# Designing a minibinder against an SseB family protein

The target, an SseB family protein from Pseudonocardiaceae: MREPELVTVSREVWRRRQEPSAFDRAFAQATVYAERLPDRPGVVASSLPGKGRWVLAFSTLERLERRLGAVPWLSTTGSDLLDQLPHGLGVLLDVGDEHGLPLLPQPGGRARFGGARLPPRPGTANPAP

The 94-residue starting binder: MSKKEEEEFEKVVDEVKKMLKKMGKKAKEVEYILFSKDGYAILPALDTNASKEEVEKAVKEASKEMPITSVISLEELFKKILEGKSEIEEVELN

All structures and binding effects here were computed, not measured. Residues are the binder's unless identified as the target's.

In the starting model, the binder's fourth strand paired with the target strand running from Val43 to Ser47, with Glu89, Glu90 and Glu92 forming salt bridges to target arginines. The third helix laid Leu74, Leu77, Phe78 and Ile81 against a largely hydrophobic surface, including the target's Trp14, Trp54, Leu56 and Leu92. The first two strands reached the target's Pro102, Leu104 and Leu118.

## Pro44Val and Ala58Val

The Pro44Val, Ala58Val variant was predicted to bind better and was kept. In the second strand, Pro44 had made no lasting contact, whereas valine rested against the target's Arg117, which also gained a salt bridge from Glu10. Valine suits strands better than proline and may have steadied this segment. Position 58, in the second helix, stayed off the interface, though its contribution could not be separated.

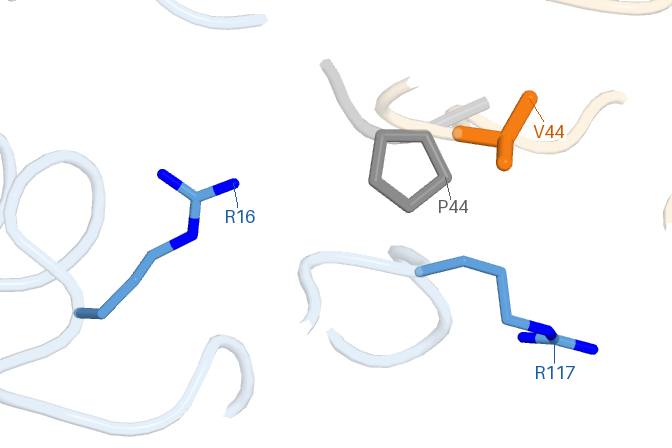
Pro44Val with the target's Arg16 and Arg117, showing the old side chain in gray, the new in orange and target residues in blue. Throughout, dashed lines are the polar contacts of just the one model drawn; the text goes by what most predictions agree on, which may be fewer bonds.

## Glu31Met, Ala45Thr and Val59Ile

With Glu31Met, Ala45Thr and Val59Ile present, the modelled hold tightened, and all three were carried forward. In the first strand, Met31 retained glutamate's contact with the target's Trp14 and added the target's Leu101, plausibly a better match for these nonpolar neighbors. Thr45 preserved the backbone hydrogen bond to the target's Arg117, while Ile59 lay away from the target. No substitution could be credited alone.

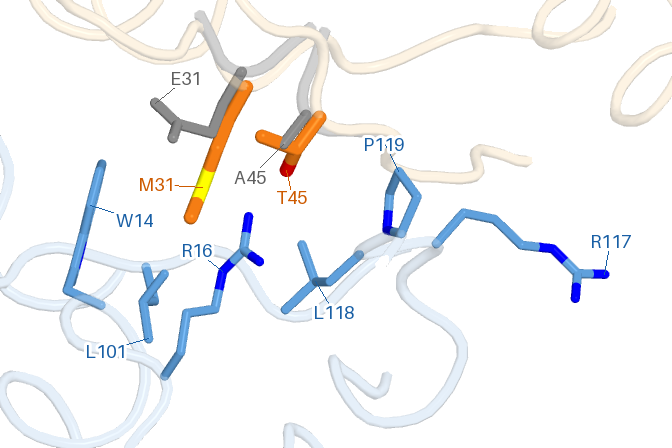
Ala45Thr and Glu31Met with the target's Trp14, Leu101, Arg117 and Pro119.

## Ile33Val and Val91Tyr

Next to the best design so far, the Ile33Val, Val91Tyr variant was predicted to bind far worse. Ile33 had reached the target's Trp54, Pro102 and Leu104; the shorter valine only grazed the last. In the fourth strand, Tyr91 gave up packing against the target's Val43 and hydrogen-bonded to the target's Arg53, which lost its salt bridge with Glu89. An underfilled patch, a crowded strand or both could explain the decline.

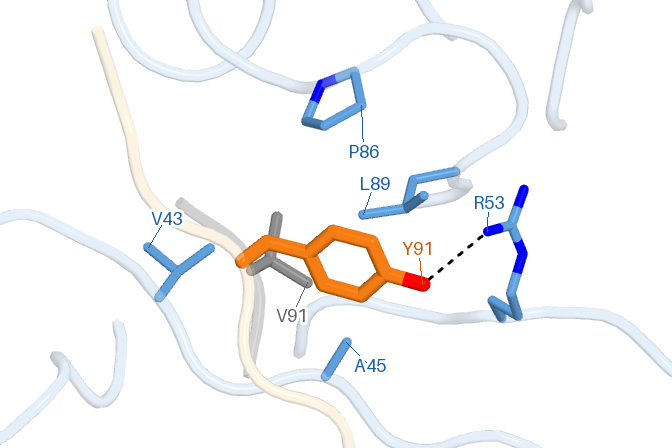
Val91Tyr with the target's Val43, Ala45, Arg53, Pro86 and Leu89.

## Phe35Tyr and Phe78Glu

The Phe35Tyr, Phe78Glu variant was dropped, with far weaker predicted binding. Tyr35 added a hydrogen bond to the backbone of the target's Lys51 but lost contact with the target's Gly52. Phe78 had covered the target's Leu92, Val95 and Gly100, of which glutamate retained only Val95. A negative charge on this nonpolar patch, near the target's Asp97, may have been costly, although the tyrosine could also have been responsible.

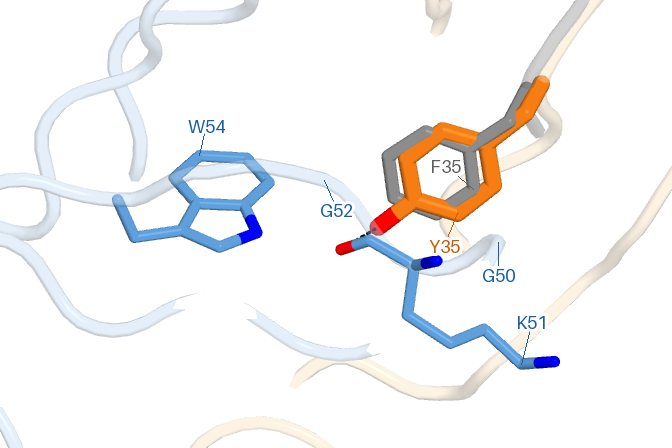
Phe35Tyr with the target's Lys51, Gly52 and Trp54.

## Ser36Tyr

With Ser36Tyr present, the predicted hold stayed about the same, and serine was retained. Neither side chain at this first-strand position engaged the target consistently.

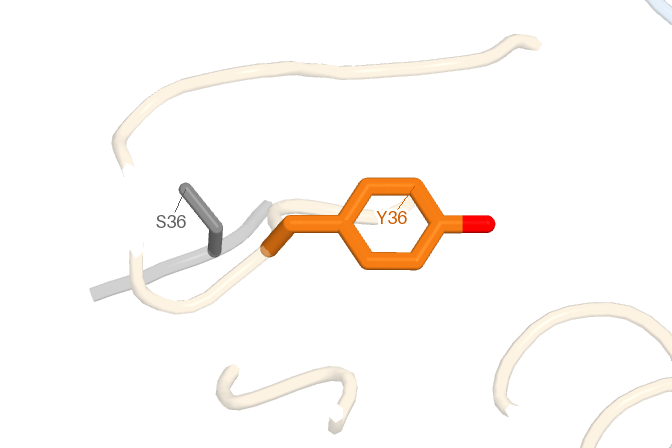
Ser36Tyr, with no target residue close enough to draw.

## Phe78Gly, Glu89Gly and Glu90Arg

Compared with the best design so far, the Phe78Gly, Glu89Gly, Glu90Arg variant was predicted to bind worse. Gly78 gave up nearly all the ring's packing. Gly89 maintained strand pairing but lost the salt bridge to the target's Arg53 and the hydrogen bond to its Ser47. Arg90 found the target's Asp39, yet put a positive charge beside the target's Arg40, formerly a salt-bridge partner. The added flexibility of two glycines may also have hurt.

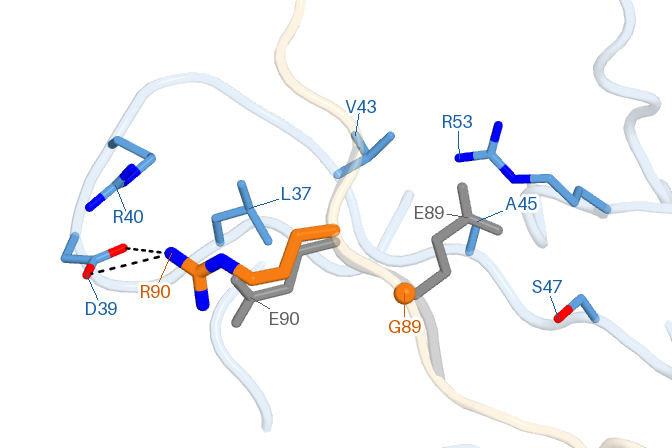
Glu90Arg and Glu89Gly with the target's Asp39, Arg40, Ser47 and Arg53.

## Met31Lys, Ala41Leu and Glu92Arg

The Met31Lys, Ala41Leu, Glu92Arg variant was expected to bind far worse and was discarded. Lys31 kept methionine's contacts but brought charge to them. Leu41 still touched the target's Leu104 and Pro105, but the backbone hydrogen bond to the latter disappeared, as did the one from Leu43 to the target's Arg117. Arg92 forfeited the salt bridge to the target's Arg40. Both disturbed strand pairing and mismatched charge were plausible causes.

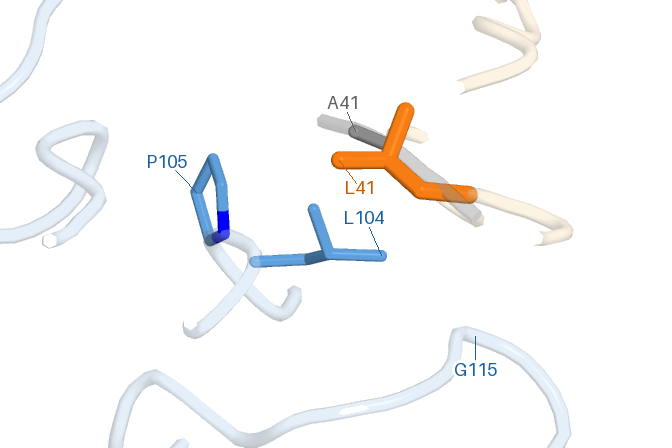
Ala41Leu with the target's Leu104, Pro105 and Gly115.

## Tyr32Leu

With Tyr32Leu present, the modelled hold tightened, making this the best design so far. Neither residue at this first-strand position made steady contact with the target. Elsewhere, the backbone of Ala41 gained a hydrogen bond to the target's Gln106, while Ile33 lost contact with the target's Pro102. The effect was presumably indirect, perhaps through the binder's own packing.

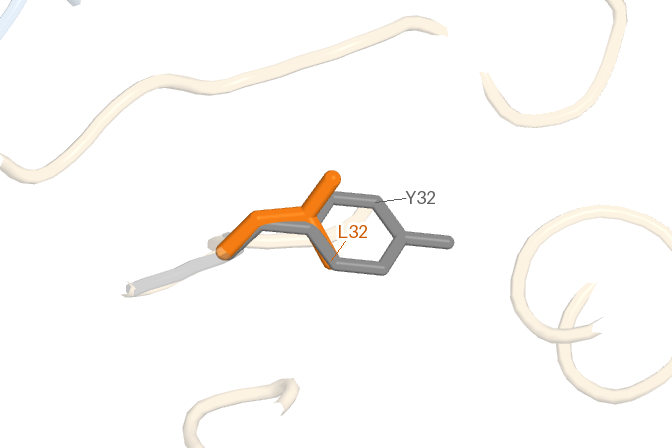
Tyr32Leu, with no target residue near enough to show.

## Ile72Val, Phe78Ser and Glu90Asp

Beside the best design so far, the Ile72Val, Phe78Ser, Glu90Asp variant was predicted to bind about equally well and was not adopted. Val72 still lay against the target's Lys51, and Asp90 preserved the salt bridge to its Arg40. Ser78 lost most of phenylalanine's packing, which suggested that the ring was dispensable and that its removal alone did not explain the earlier declines.

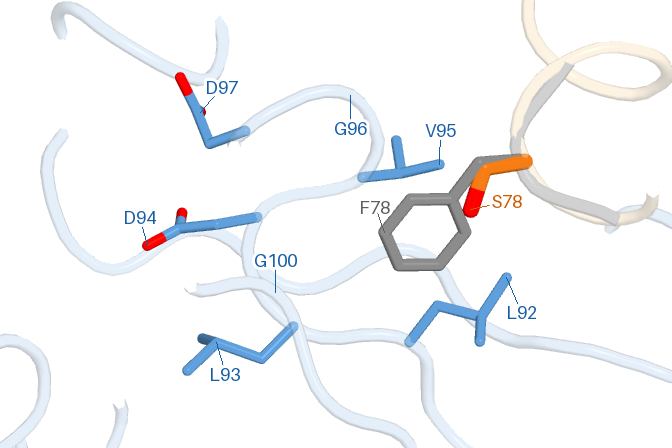
Phe78Ser with the target's Leu92, Val95, Gly96 and Gly100.

## Ser86Pro

The Ser86Pro variant brought no predicted gain or loss and was set aside. In the loop before the fourth strand, proline met the target's Ser46 and Leu48 just as serine had, so the hydroxyl appeared unnecessary.

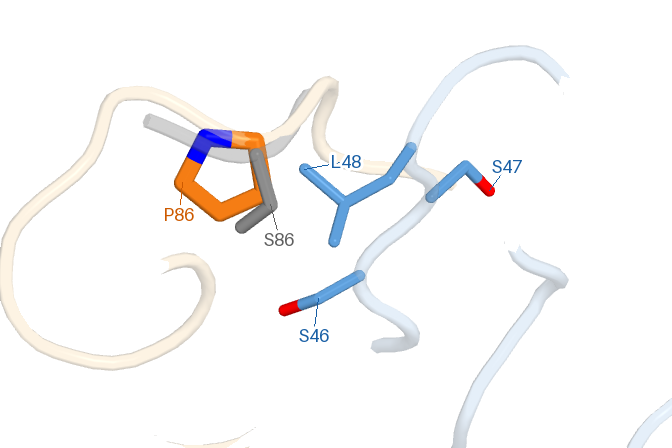
Ser86Pro with the target's Ser46, Ser47 and Leu48.

## Glu29His, Phe78Lys and Glu87Leu

With Glu29His, Phe78Lys and Glu87Leu present, the expected hold was essentially unchanged, and none was kept. His29 traded a salt bridge with the target's Arg16 for contact with its Pro119. Lys78 lay along the target's Val95 and hydrogen-bonded to the backbone of its Gly100; nearby acidic target residues may have suited lysine better than glutamate. Leu87 kept the bond to the target's Ser47, which involved only backbone atoms.

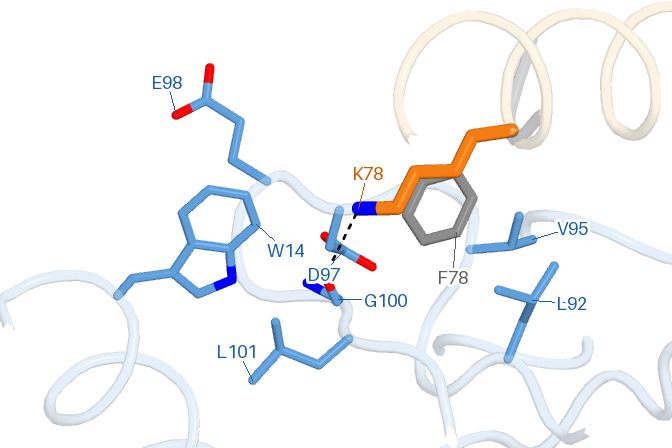
Phe78Lys with the target's Val95, Asp97, Glu98 and Gly100.

## Gly39Trp, Thr45Met and Val71Asp

Against the best design so far, the Gly39Trp, Thr45Met, Val71Asp variant was predicted to bind far worse. Thr45 had bonded to the backbone of the target's Arg117 and nestled against its Leu118 and Pro119; methionine merely brushed them. Positions 39 and 71 remained peripheral, but replacing glycine with a bulky ring, or a strand valine with aspartate, could have strained the binder's fold.

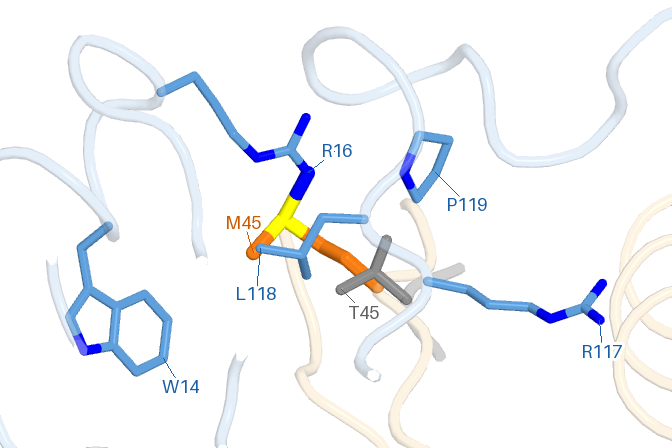
Thr45Met with the target's Arg117, Leu118 and Pro119.

## Lys28Ile

The Lys28Ile variant was neither better nor worse in predicted binding and was left behind. This loop position had no stable target contact with either side chain.

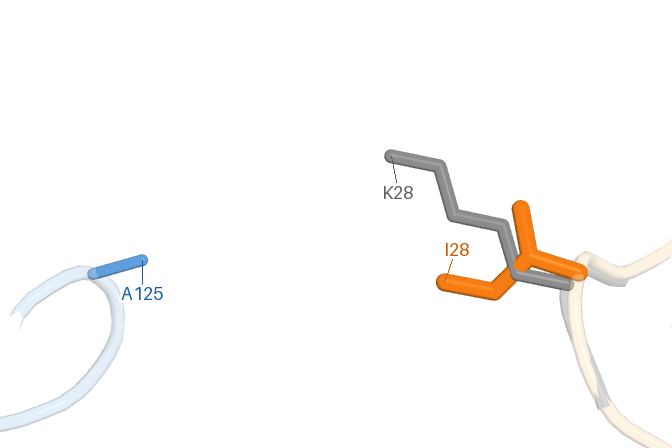
Lys28Ile with the target's Ala125.

## Phe35Ile, Ser86Gln and Glu90Ser

With Phe35Ile, Ser86Gln and Glu90Ser present, the modelled hold remained similar, so these were not retained. Ile35 kept the target's Lys51 but lost its Gly52 and Trp54, while Gln86 matched serine's contacts. Ser90 gave up the salt bridge to the target's Arg40. That bridge therefore seemed optional, and any harm from arginine here more likely came from repulsion. Why isoleucine fared better than tyrosine at position 35 remained unclear, since neither was tested alone.

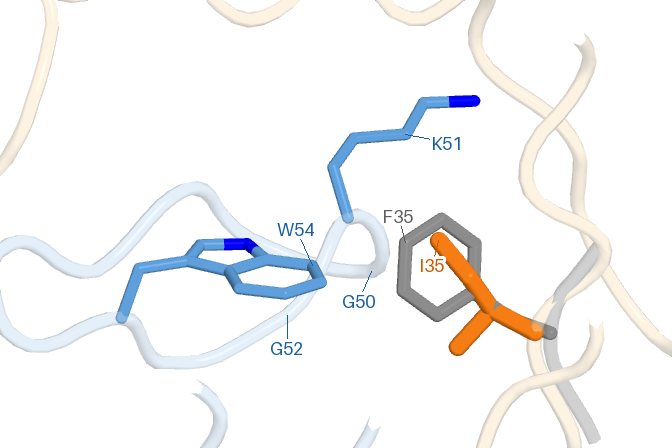
Phe35Ile with the target's Lys51, Gly52 and Trp54.

## Ala27Ile

Next to the best design so far, the Ala27Ile variant was predicted to bind equally well and was passed over. The larger loop residue, like alanine, found no lasting partner on the target.

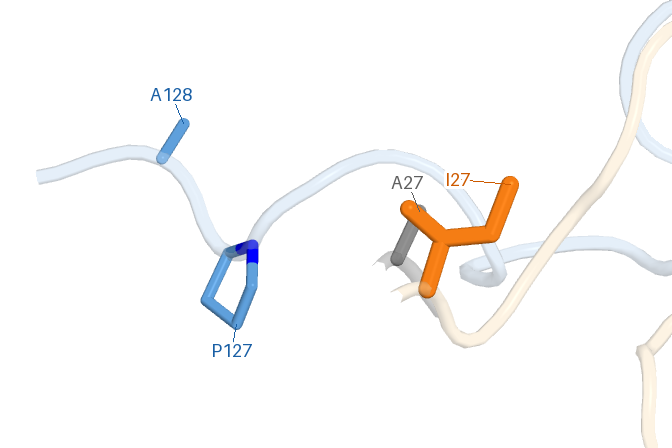
Ala27Ile with the target's Pro127 and Ala128.

## Ser36Tyr and Val55Ile

The Ser36Tyr, Val55Ile variant offered no predicted gain or loss and was not taken forward. Position 36 again stayed clear of the target, as did position 55 in the second helix.

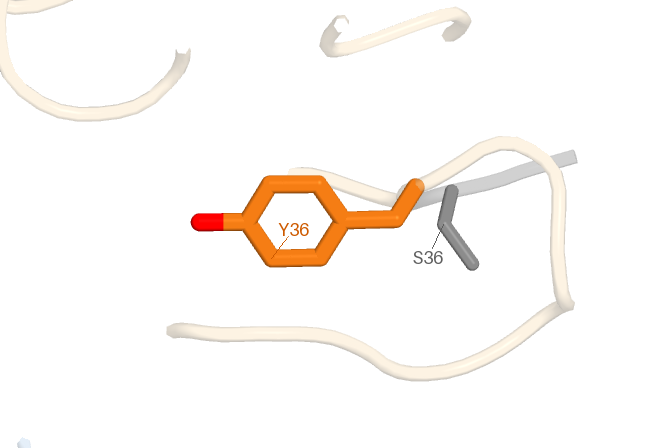
Ser36Tyr, with no target residue within drawing range.

## The resulting design

The best design overall carried Glu31Met, Tyr32Leu, Pro44Val, Ala45Thr, Ala58Val and Val59Ile. It was predicted to bind far better than the starting binder, with a confidently modelled interface.

Its sequence: MSKKEEEEFEKVVDEVKKMLKKMGKKAKEVMLILFSKDGYAILVTLDTNASKEEVEKVIKEASKEMPITSVISLEELFKKILEGKSEIEEVELN

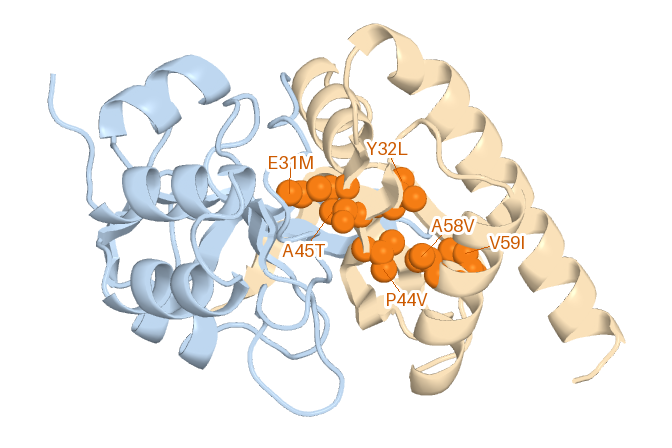
The final complex, with the target in pale blue, the binder in pale orange and side chains that differ from the start as orange spheres.

## What this target wants from a binder

The predictions favored backbone pairing in two places: binder positions 87, 89 and 91 along the target's Val43 to Ser47, and positions 41, 43 and 45 against the target's Pro105 and Arg117. Compact side chains suited these strands, notably Ala41, Val44, Thr45 and Val91. Variants with larger residues at 41, 45 or 91 scored poorly, though always alongside other substitutions.

Between these strands, the models favored hydrophobic cover for the target's Trp14, Trp54, Leu101 and Leu104, supplied by Met31, Ile33, Leu74 and Leu77. Leucine was preferred to tyrosine at position 32, apparently indirectly. Acidic Glu89 and Glu92 complemented the target's Arg53 and Arg40.

Position 78 tolerated serine or lysine, position 86 proline or glutamine, and position 90 aspartate or serine. The predictions argued, more tentatively, against arginine at 90 or 92, lysine at 31, a shorter residue at 33, tyrosine at 35, glutamate at 78 and glycine at 89, since each appeared only in combinations that fared worse.